# A nanobody against a helical site on a Kaistia DUF222 protein

A tryptophan stands out among the leucines, alanines and charged residues of a helical surface on the target, a DUF222 domain-containing protein from Kaistia.

Target sequence: MQFGPALPESNFLNHAEDLALLLETLPHRLDLVDSALAWRPEHRRQALASAAGHRDRVRLDRLASEIDRQASSAQDAVREAVRAGKLDLLWPIAALARSEIRPVIAKARDAIARSAPPEETRTERVAPDEPHVPLARSA

Starting nanobody (VHH): QLQLVESGGGLVQAGGSMRLSCAASGTISPVSMGWHRQAPGKQRELVAKIVLSTITYDDSVKGRFTISRDNTKNTVYLQMNSLKVEDTAVYYCAALGYDRGGDLYWGQGTQVTVSS

Predicted starting complex, target first:
Amino acid sequence: MQFGPALPESNFLNHAEDLALLLETLPHRLDLVDSALAWRPEHRRQALASAAGHRDRVRLDRLASEIDRQASSAQDAVREAVRAGKLDLLWPIAALARSEIRPVIAKARDAIARSAPPEETRTERVAPDEPHVPLARSA
Amino acid sequence: QLQLVESGGGLVQAGGSMRLSCAASGTISPVSMGWHRQAPGKQRELVAKIVLSTITYDDSVKGRFTISRDNTKNTVYLQMNSLKVEDTAVYYCAALGYDRGGDLYWGQGTQVTVSS
Repeated sequence: MQFGPALPESNFLNHAEDLALLLETLPHRLDLVDSALAWRPEHRRQALASAAGHRDRVRLDRLASEIDRQASSAQDAVREAVRAGKLDLLWPIAALARSEIRPVIAKARDAIARSAPPEETRTERVAPDEPHVPLARSA
Repeated sequence: QLQLVESGGGLVQAGGSMRLSCAASGTISPVSMGWHRQAPGKQRELVAKIVLSTITYDDSVKGRFTISRDNTKNTVYLQMNSLKVEDTAVYYCAALGYDRGGDLYWGQGTQVTVSS
């Protein structure tokens, strides 16, 4: 029985969420452009390899590939907008993170949760804060 | 504001071809236009999109589908060749505008049915 590191799958998805957050932040923090463009999916590969033992391996692999494609597309759009000096385009590019990247991450998180054995009852989602939009959580 | 008008779709035999069109009209040019599809009982999935000058395809359609854009008409096309029964779905045009925090704009969808 493996000493299961549920953390590798969480690290993969957390790494993808870091990119989504960077992209969403760029319109307000132009100093983060280089960080957003330096993001690489190599941590994703390690997490994906660790998840390969799960029953939903094929579905998880497809979702991870989709995340990679969406991330690369968004990074290319940032490069193009910056190269062209059209920084107002960072607003719709940030919207891509919300409308296209985060939903795929959520699907992957659900797929991992359904394939993981129930070890401790609590997953890492202890605070159900969906009623308020996350941005307005402190409101 | 953007309004999307889709055209094309219908019934085609496997191995055949079909072309979808989507014209965007409104006060802004979309930064992203593309196509999603939803097969019965499945979630809507990306097929192809253009973000600025970058084109992205889902792996399942690479080499068979070609997305293109006519900048003078603000229209995106999806040329679908070598169609398979698995391509049967409602195809939705999607566009992303220039507005802050804006959601995707969606067309009404058009049915593509591939018969064997």

Every structure here is predicted, and the effect of each swap is deduced from the computed interface, with nothing measured. Residues are numbered sequentially along each chain, without an antibody numbering scheme. Each trial modifies the current lead, the best design so far, and is compared with it.

## The CDR2 and CDR3 loops

Trial 1 pairs T54I in CDR2 with R100E in CDR3, and the variant is expected to be a weaker binder than the start. One swap removes a hydroxyl and the other reverses a charge. Neither design can be placed reliably on the target, so no contacts explain the difference.

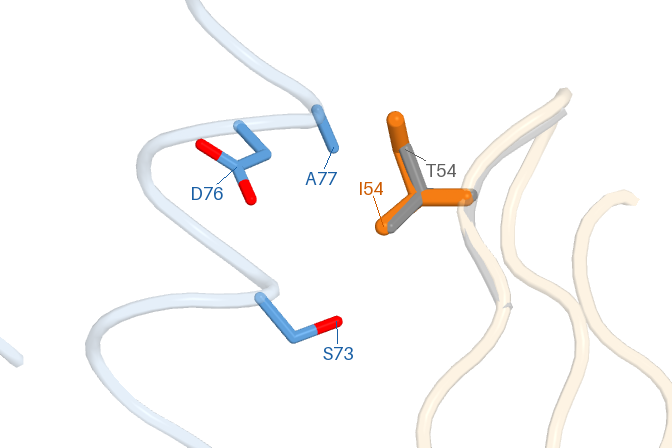
T54I near target S73, D76 and A77, with the old binder laid onto the new pose, the old side chain gray, the new one orange and target residues blue. The close-ups each come from a single predicted structure, whose polar contacts are dashed; some don't hold up in repeat predictions, and the text doesn't count them.

In trial 2, G97A in CDR3 gives what is expected to be a stronger binder, which becomes the current lead. The nanobody now has a credible position on the target, although its A97 makes no consistent contact. Alanine restricts the backbone more than glycine, so the benefit may come from steadying the loop.

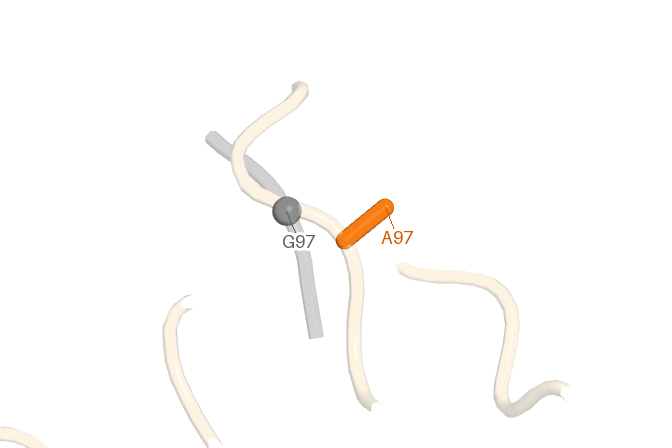
G97A, with no target residue close enough to be drawn.

Trial 3 makes G101S in CDR3, and a weaker binder is predicted. Binder G101 only grazes target R98, and with serine the placement of the nanobody becomes uncertain. So faint a contact does not explain the loss, and the current lead keeps its glycine.

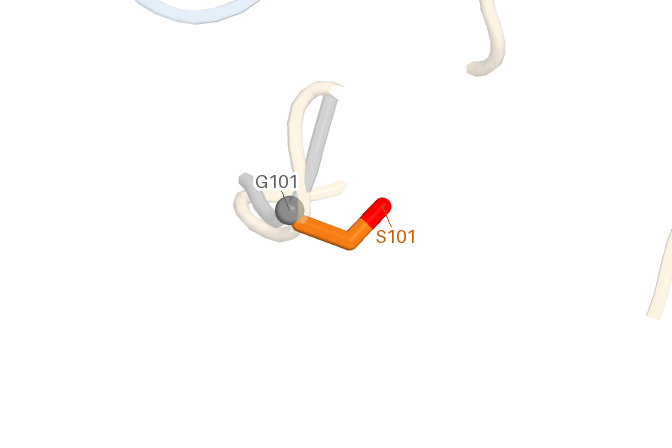
G101S, with no target residue within drawing range.

With Y98E in CDR3, trial 4 is expected to yield a much stronger binder, and the swap is carried forward. Binder Y98 rests against target L89 and P92, whereas the glutamate touches only L89. Elsewhere, binder L96 gains contact with target P92, binder T56 meets target R69, and Q43 in the nanobody framework forms a hydrogen bond to target R59. The glutamate makes no salt bridge, so it may help by letting the whole nanobody sit differently.

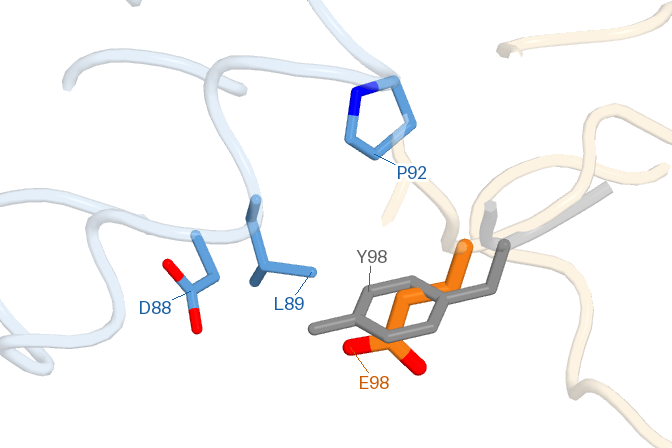
Y98E beside target D88, L89 and P92.

Trial 5 introduces S53T in CDR2, and the expectation is a weaker binder. Both residues hydrogen-bond to target E80, including through the backbone, and threonine adds some packing against that glutamate. The contacts show no loss, though a branched side chain may fit this polar spot less comfortably.

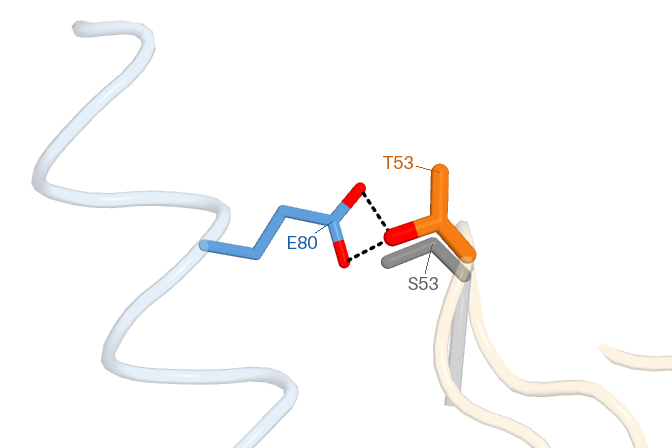
S53T beside target E80.

## The nonpolar surface around target L89, P92 and L96

The CDR3 swap L96D, in trial 6, is expected to make a much weaker binder. In the current lead, binder L96 lies against target P92, A95 and L96, while the aspartate variant has no dependable pose. A carboxylate would shed water to sit on those nonpolar residues and get little in return, which probably contributes to the loss.

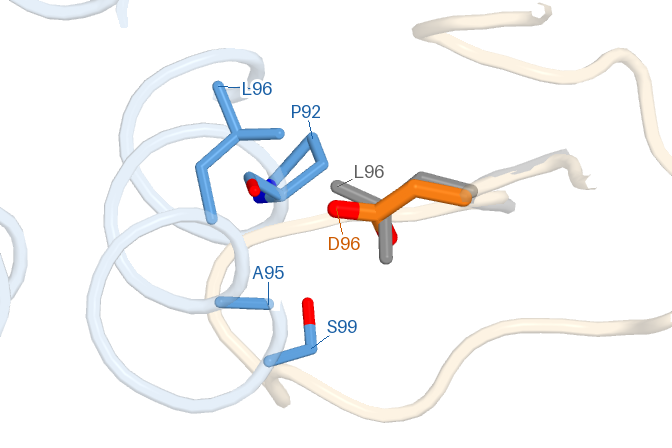
L96D laid onto the earlier design's pose, with target P92, A95, L96 and S99.

Trial 7 tests L52N in CDR2 and is predicted to give a far weaker binder. Binder L52 spans target A77, E80 and L89, and with asparagine the complex is no longer modelled with confidence. The two side chains are similar in size, which suggests that the nonpolar character of leucine is what matters.

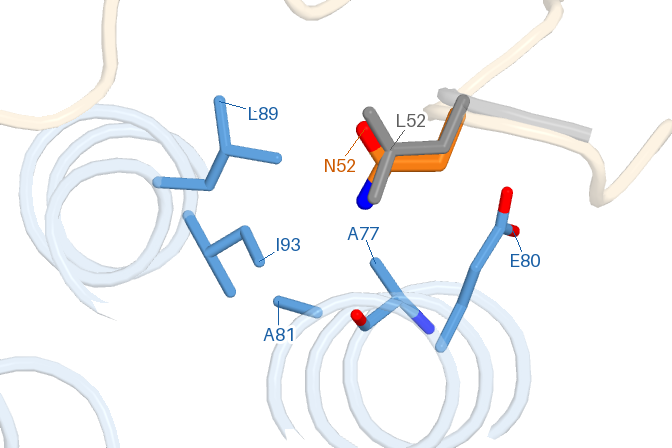
L52N laid onto the earlier design's pose, among target A77, E80, A81, L89 and I93.

L96V and R100P come together in trial 8, where a weaker binder is expected. The shorter valine keeps contact with target L96 but loses target P92 and A95. Proline at binder position 100 still leans on target W91, as the arginine does. The lost reach is a plausible cause, but proline also constrains the loop, and the two effects cannot be separated here.

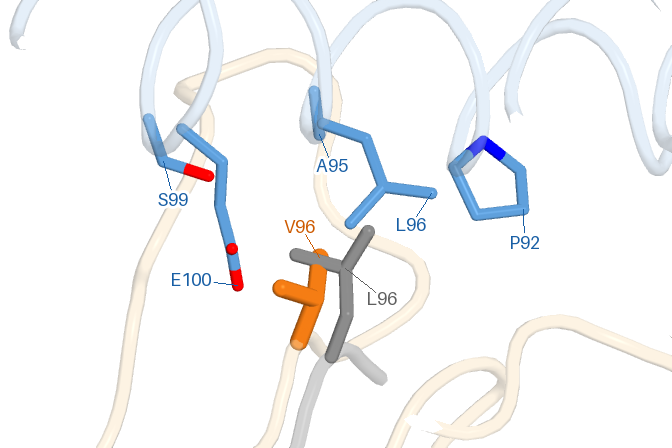
L96V facing target P92, A95, L96, S99 and E100.

Trial 9 combines T54I with E98Y, and the result is expected to be a much weaker binder. In the current lead, binder T54 touches target D76 and binder E98 touches target L89, but the variant cannot be placed reliably. Restoring tyrosine undoes the swap of trial 4 and could explain much of the drop, leaving the share of T54I unknown.

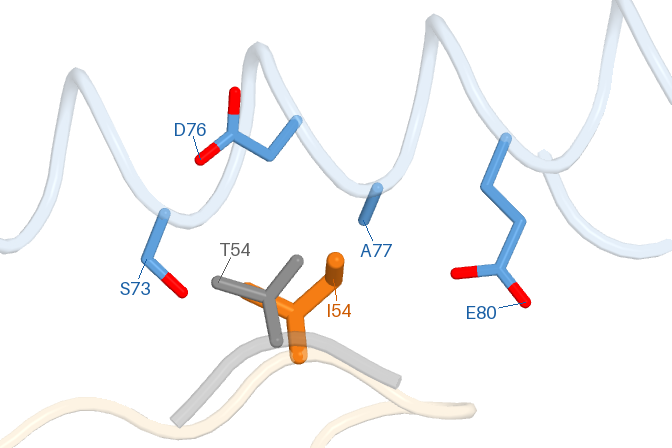
T54I near target S73, D76, A77 and E80.

For trial 10, V51I in CDR2 accompanies L96G, and the prediction is a far weaker binder. Binder V51 and L96 both meet target L96 before the swaps, and afterwards no trustworthy pose remains. Glycine removes the side chain that also covers target P92 and A95, making it the likelier cause, though it is not tested alone.

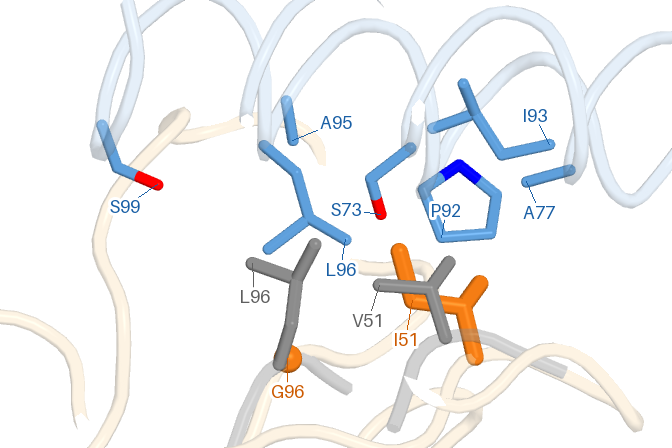
V51I and L96G with target S73, A77, P92, I93, A95, L96 and S99.

Trial 11 joins L96G to L104Y in CDR3, and this too is expected to be a much weaker binder. Binder L104 sits against target S99 in the current lead, while the variant's position is too uncertain for contacts to be read. A larger ring nearby apparently does not make up for the missing leucine at binder position 96.

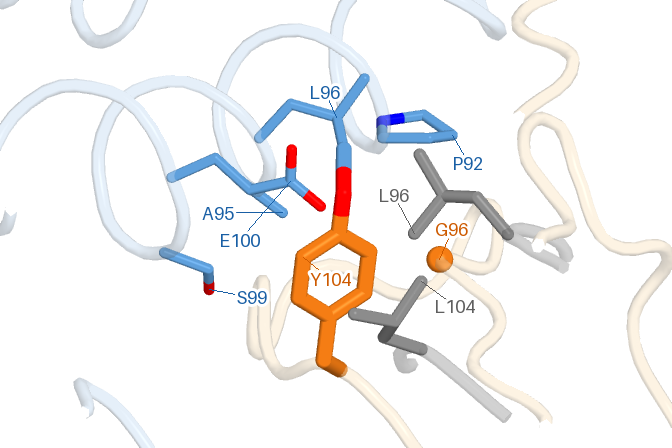
L104Y and L96G with target P92, A95, L96, S99 and E100.

In trial 12, V51L plus L96G is expected to produce a weaker binder. Binder G96 only brushes target L96, while the new L51 keeps the valine's contact with that residue and also reaches target A77. This extra packing may be why the loss is smaller than in trials 10 and 11, but neither swap is kept.

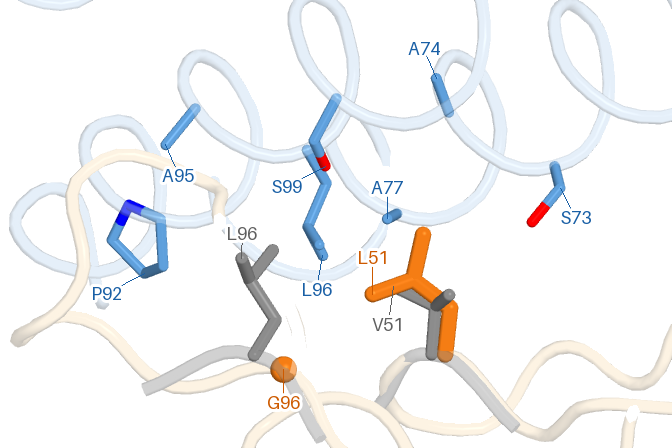
V51L and L96G with target S73, A74, A77, P92, A95, L96 and S99.

Trial 13 makes the single swap E98V, and a much weaker binder is predicted. The glutamate lies along target L89, and the valine variant has no reliable placement. A neighbouring leucine might seem to invite a hydrophobic partner, yet both valine and tyrosine fare far worse than glutamate. Perhaps the position suits a flexible chain that packs with its stem and leaves a charged tip in water.

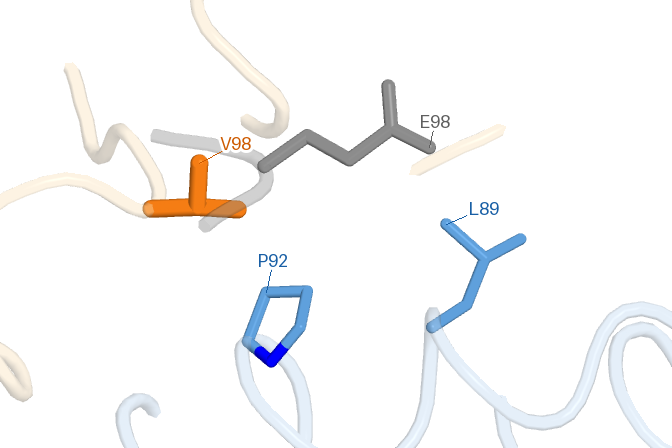
E98V beside target L89 and P92.

Trial 14 brings together L96M and G101S, giving a design that is expected to be a stronger binder and becomes the current lead. Methionine covers target P92, A95 and L96 as leucine does, and binder S32 in CDR1 gains contact with target L96. Binder S101 makes no lasting contact, losing the glycine's light touch on target R98. A flexible methionine may mould better to the patch, and G101S alone is unfavorable in trial 3. That trial uses an earlier lead, however, so neither swap can be credited on its own.

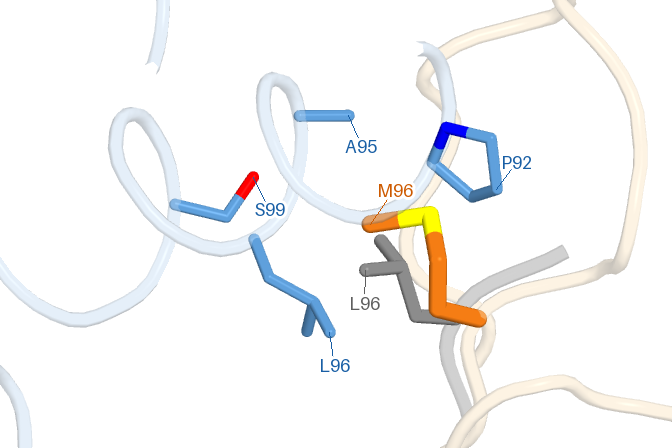
L96M facing target P92, A95, L96 and S99.

## Around the target's acidic residues E80, D88 and E100

With S53I, the variant in trial 15 is expected to be a far weaker binder. The serine's hydrogen bonds to target E80 disappear, including the backbone one, and isoleucine finds no steady partner. Taken with S53T, this suggests that the position needs both a hydroxyl and a small, unbranched shape.

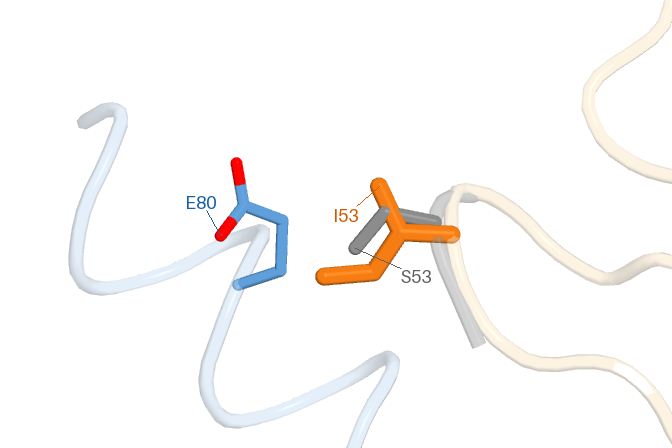
S53I beside target E80.

Trial 16 tries L104F, and predicted binding is about unchanged. Leucine touches target S99, and phenylalanine extends that contact to target L96 and E100. The wider footprint brings no evident gain, so the current lead retains L104.

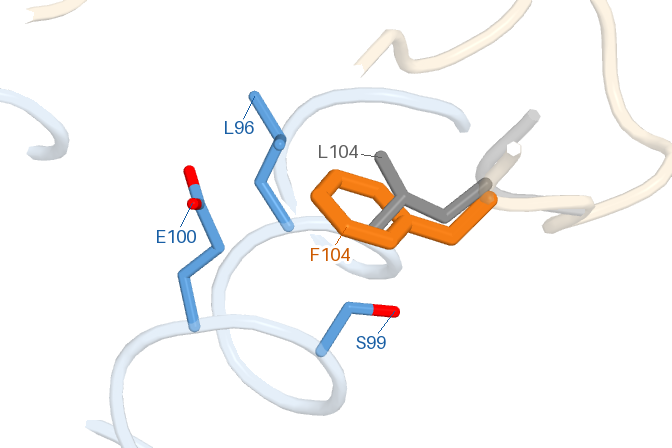
L104F near target L96, S99 and E100.

M96Y, in trial 17, is expected to give a much weaker binder. Tyrosine keeps target A95 and L96, reaches target S99 and E100, and hydrogen-bonds to that glutamate, but it leaves target P92. Binder T56 gains a hydrogen bond to target S73, while binder S32 parts from target L96 and binder L104 from target S99. The rigid ring seems to disturb packing that the new hydrogen bonds cannot replace.

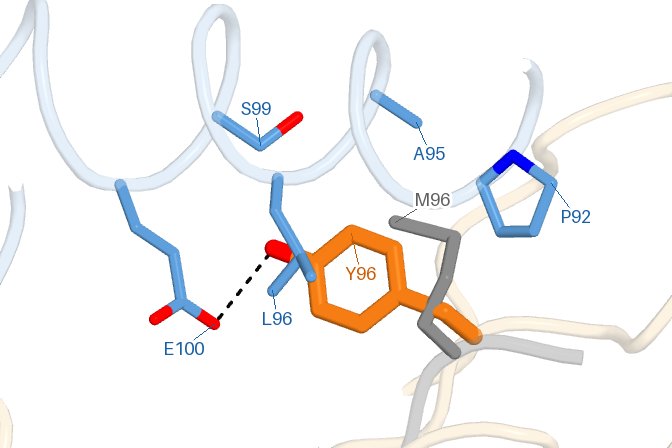
M96Y facing target P92, A95, L96, S99 and E100.

Trial 18 tests R100P alone, and the expectation is a much weaker binder. Binder R100 forms a salt bridge with target D88 and lies against target W91. Proline preserves the tryptophan contact but cannot pair with the aspartate, and binder M96 also loses target P92. Both the missing charge and an altered loop shape probably contribute.

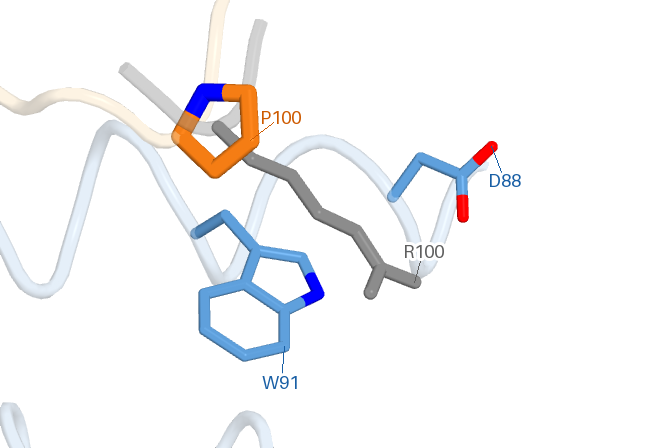
R100P beside target D88 and W91.

## The whole interface

The best design overall comes from trial 14 and carries L96M, G97A, Y98E and G101S. Its interface is modelled with confidence, and it is expected to be a much stronger binder than the start.

Final sequence: QLQLVESGGGLVQAGGSMRLSCAASGTISPVSMGWHRQAPGKQRELVAKIVLSTITYDDSVKGRFTISRDNTKNTVYLQMNSLKVEDTAVYYCAAMAEDRSGDLYWGQGTQVTVSS

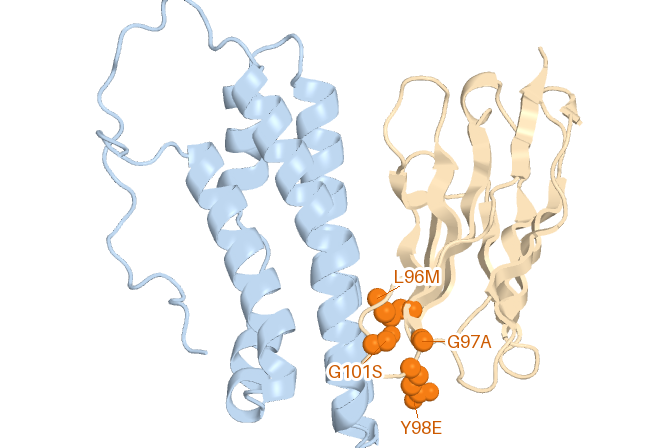
The whole final complex, with the target pale blue, the binder pale orange and the side chains that differ from the start as orange spheres.

The predictions favor a binder that covers target P92, A95 and L96 with a long, nonpolar side chain at position 96, either methionine or leucine. Binder V31, S32 and V51 share that surface, and a hydrophobic L52 extends the packing to target A77 and L89. Within CDR3, alanine is preferred to glycine at 97 and glutamate to tyrosine or valine at 98, while 104 accepts leucine or phenylalanine.

Around this nonpolar centre, the favored polar partners are a small serine at binder 53 for target E80 and an arginine at binder 100 for target D88 and W91. The final model also has salt bridges from binder K49 to target E100 and from binder D58 and D59 to target R69, although no trial tests them.

On the binder, the predictions argue against aspartate or tyrosine at 96, asparagine at 52, branched side chains at 53 and proline at 100. Glycine and valine at 96 also look unfavorable, though they appear only alongside other swaps. Added contacts alone do not promise better predicted binding, especially when they come at the cost of the packing on target P92.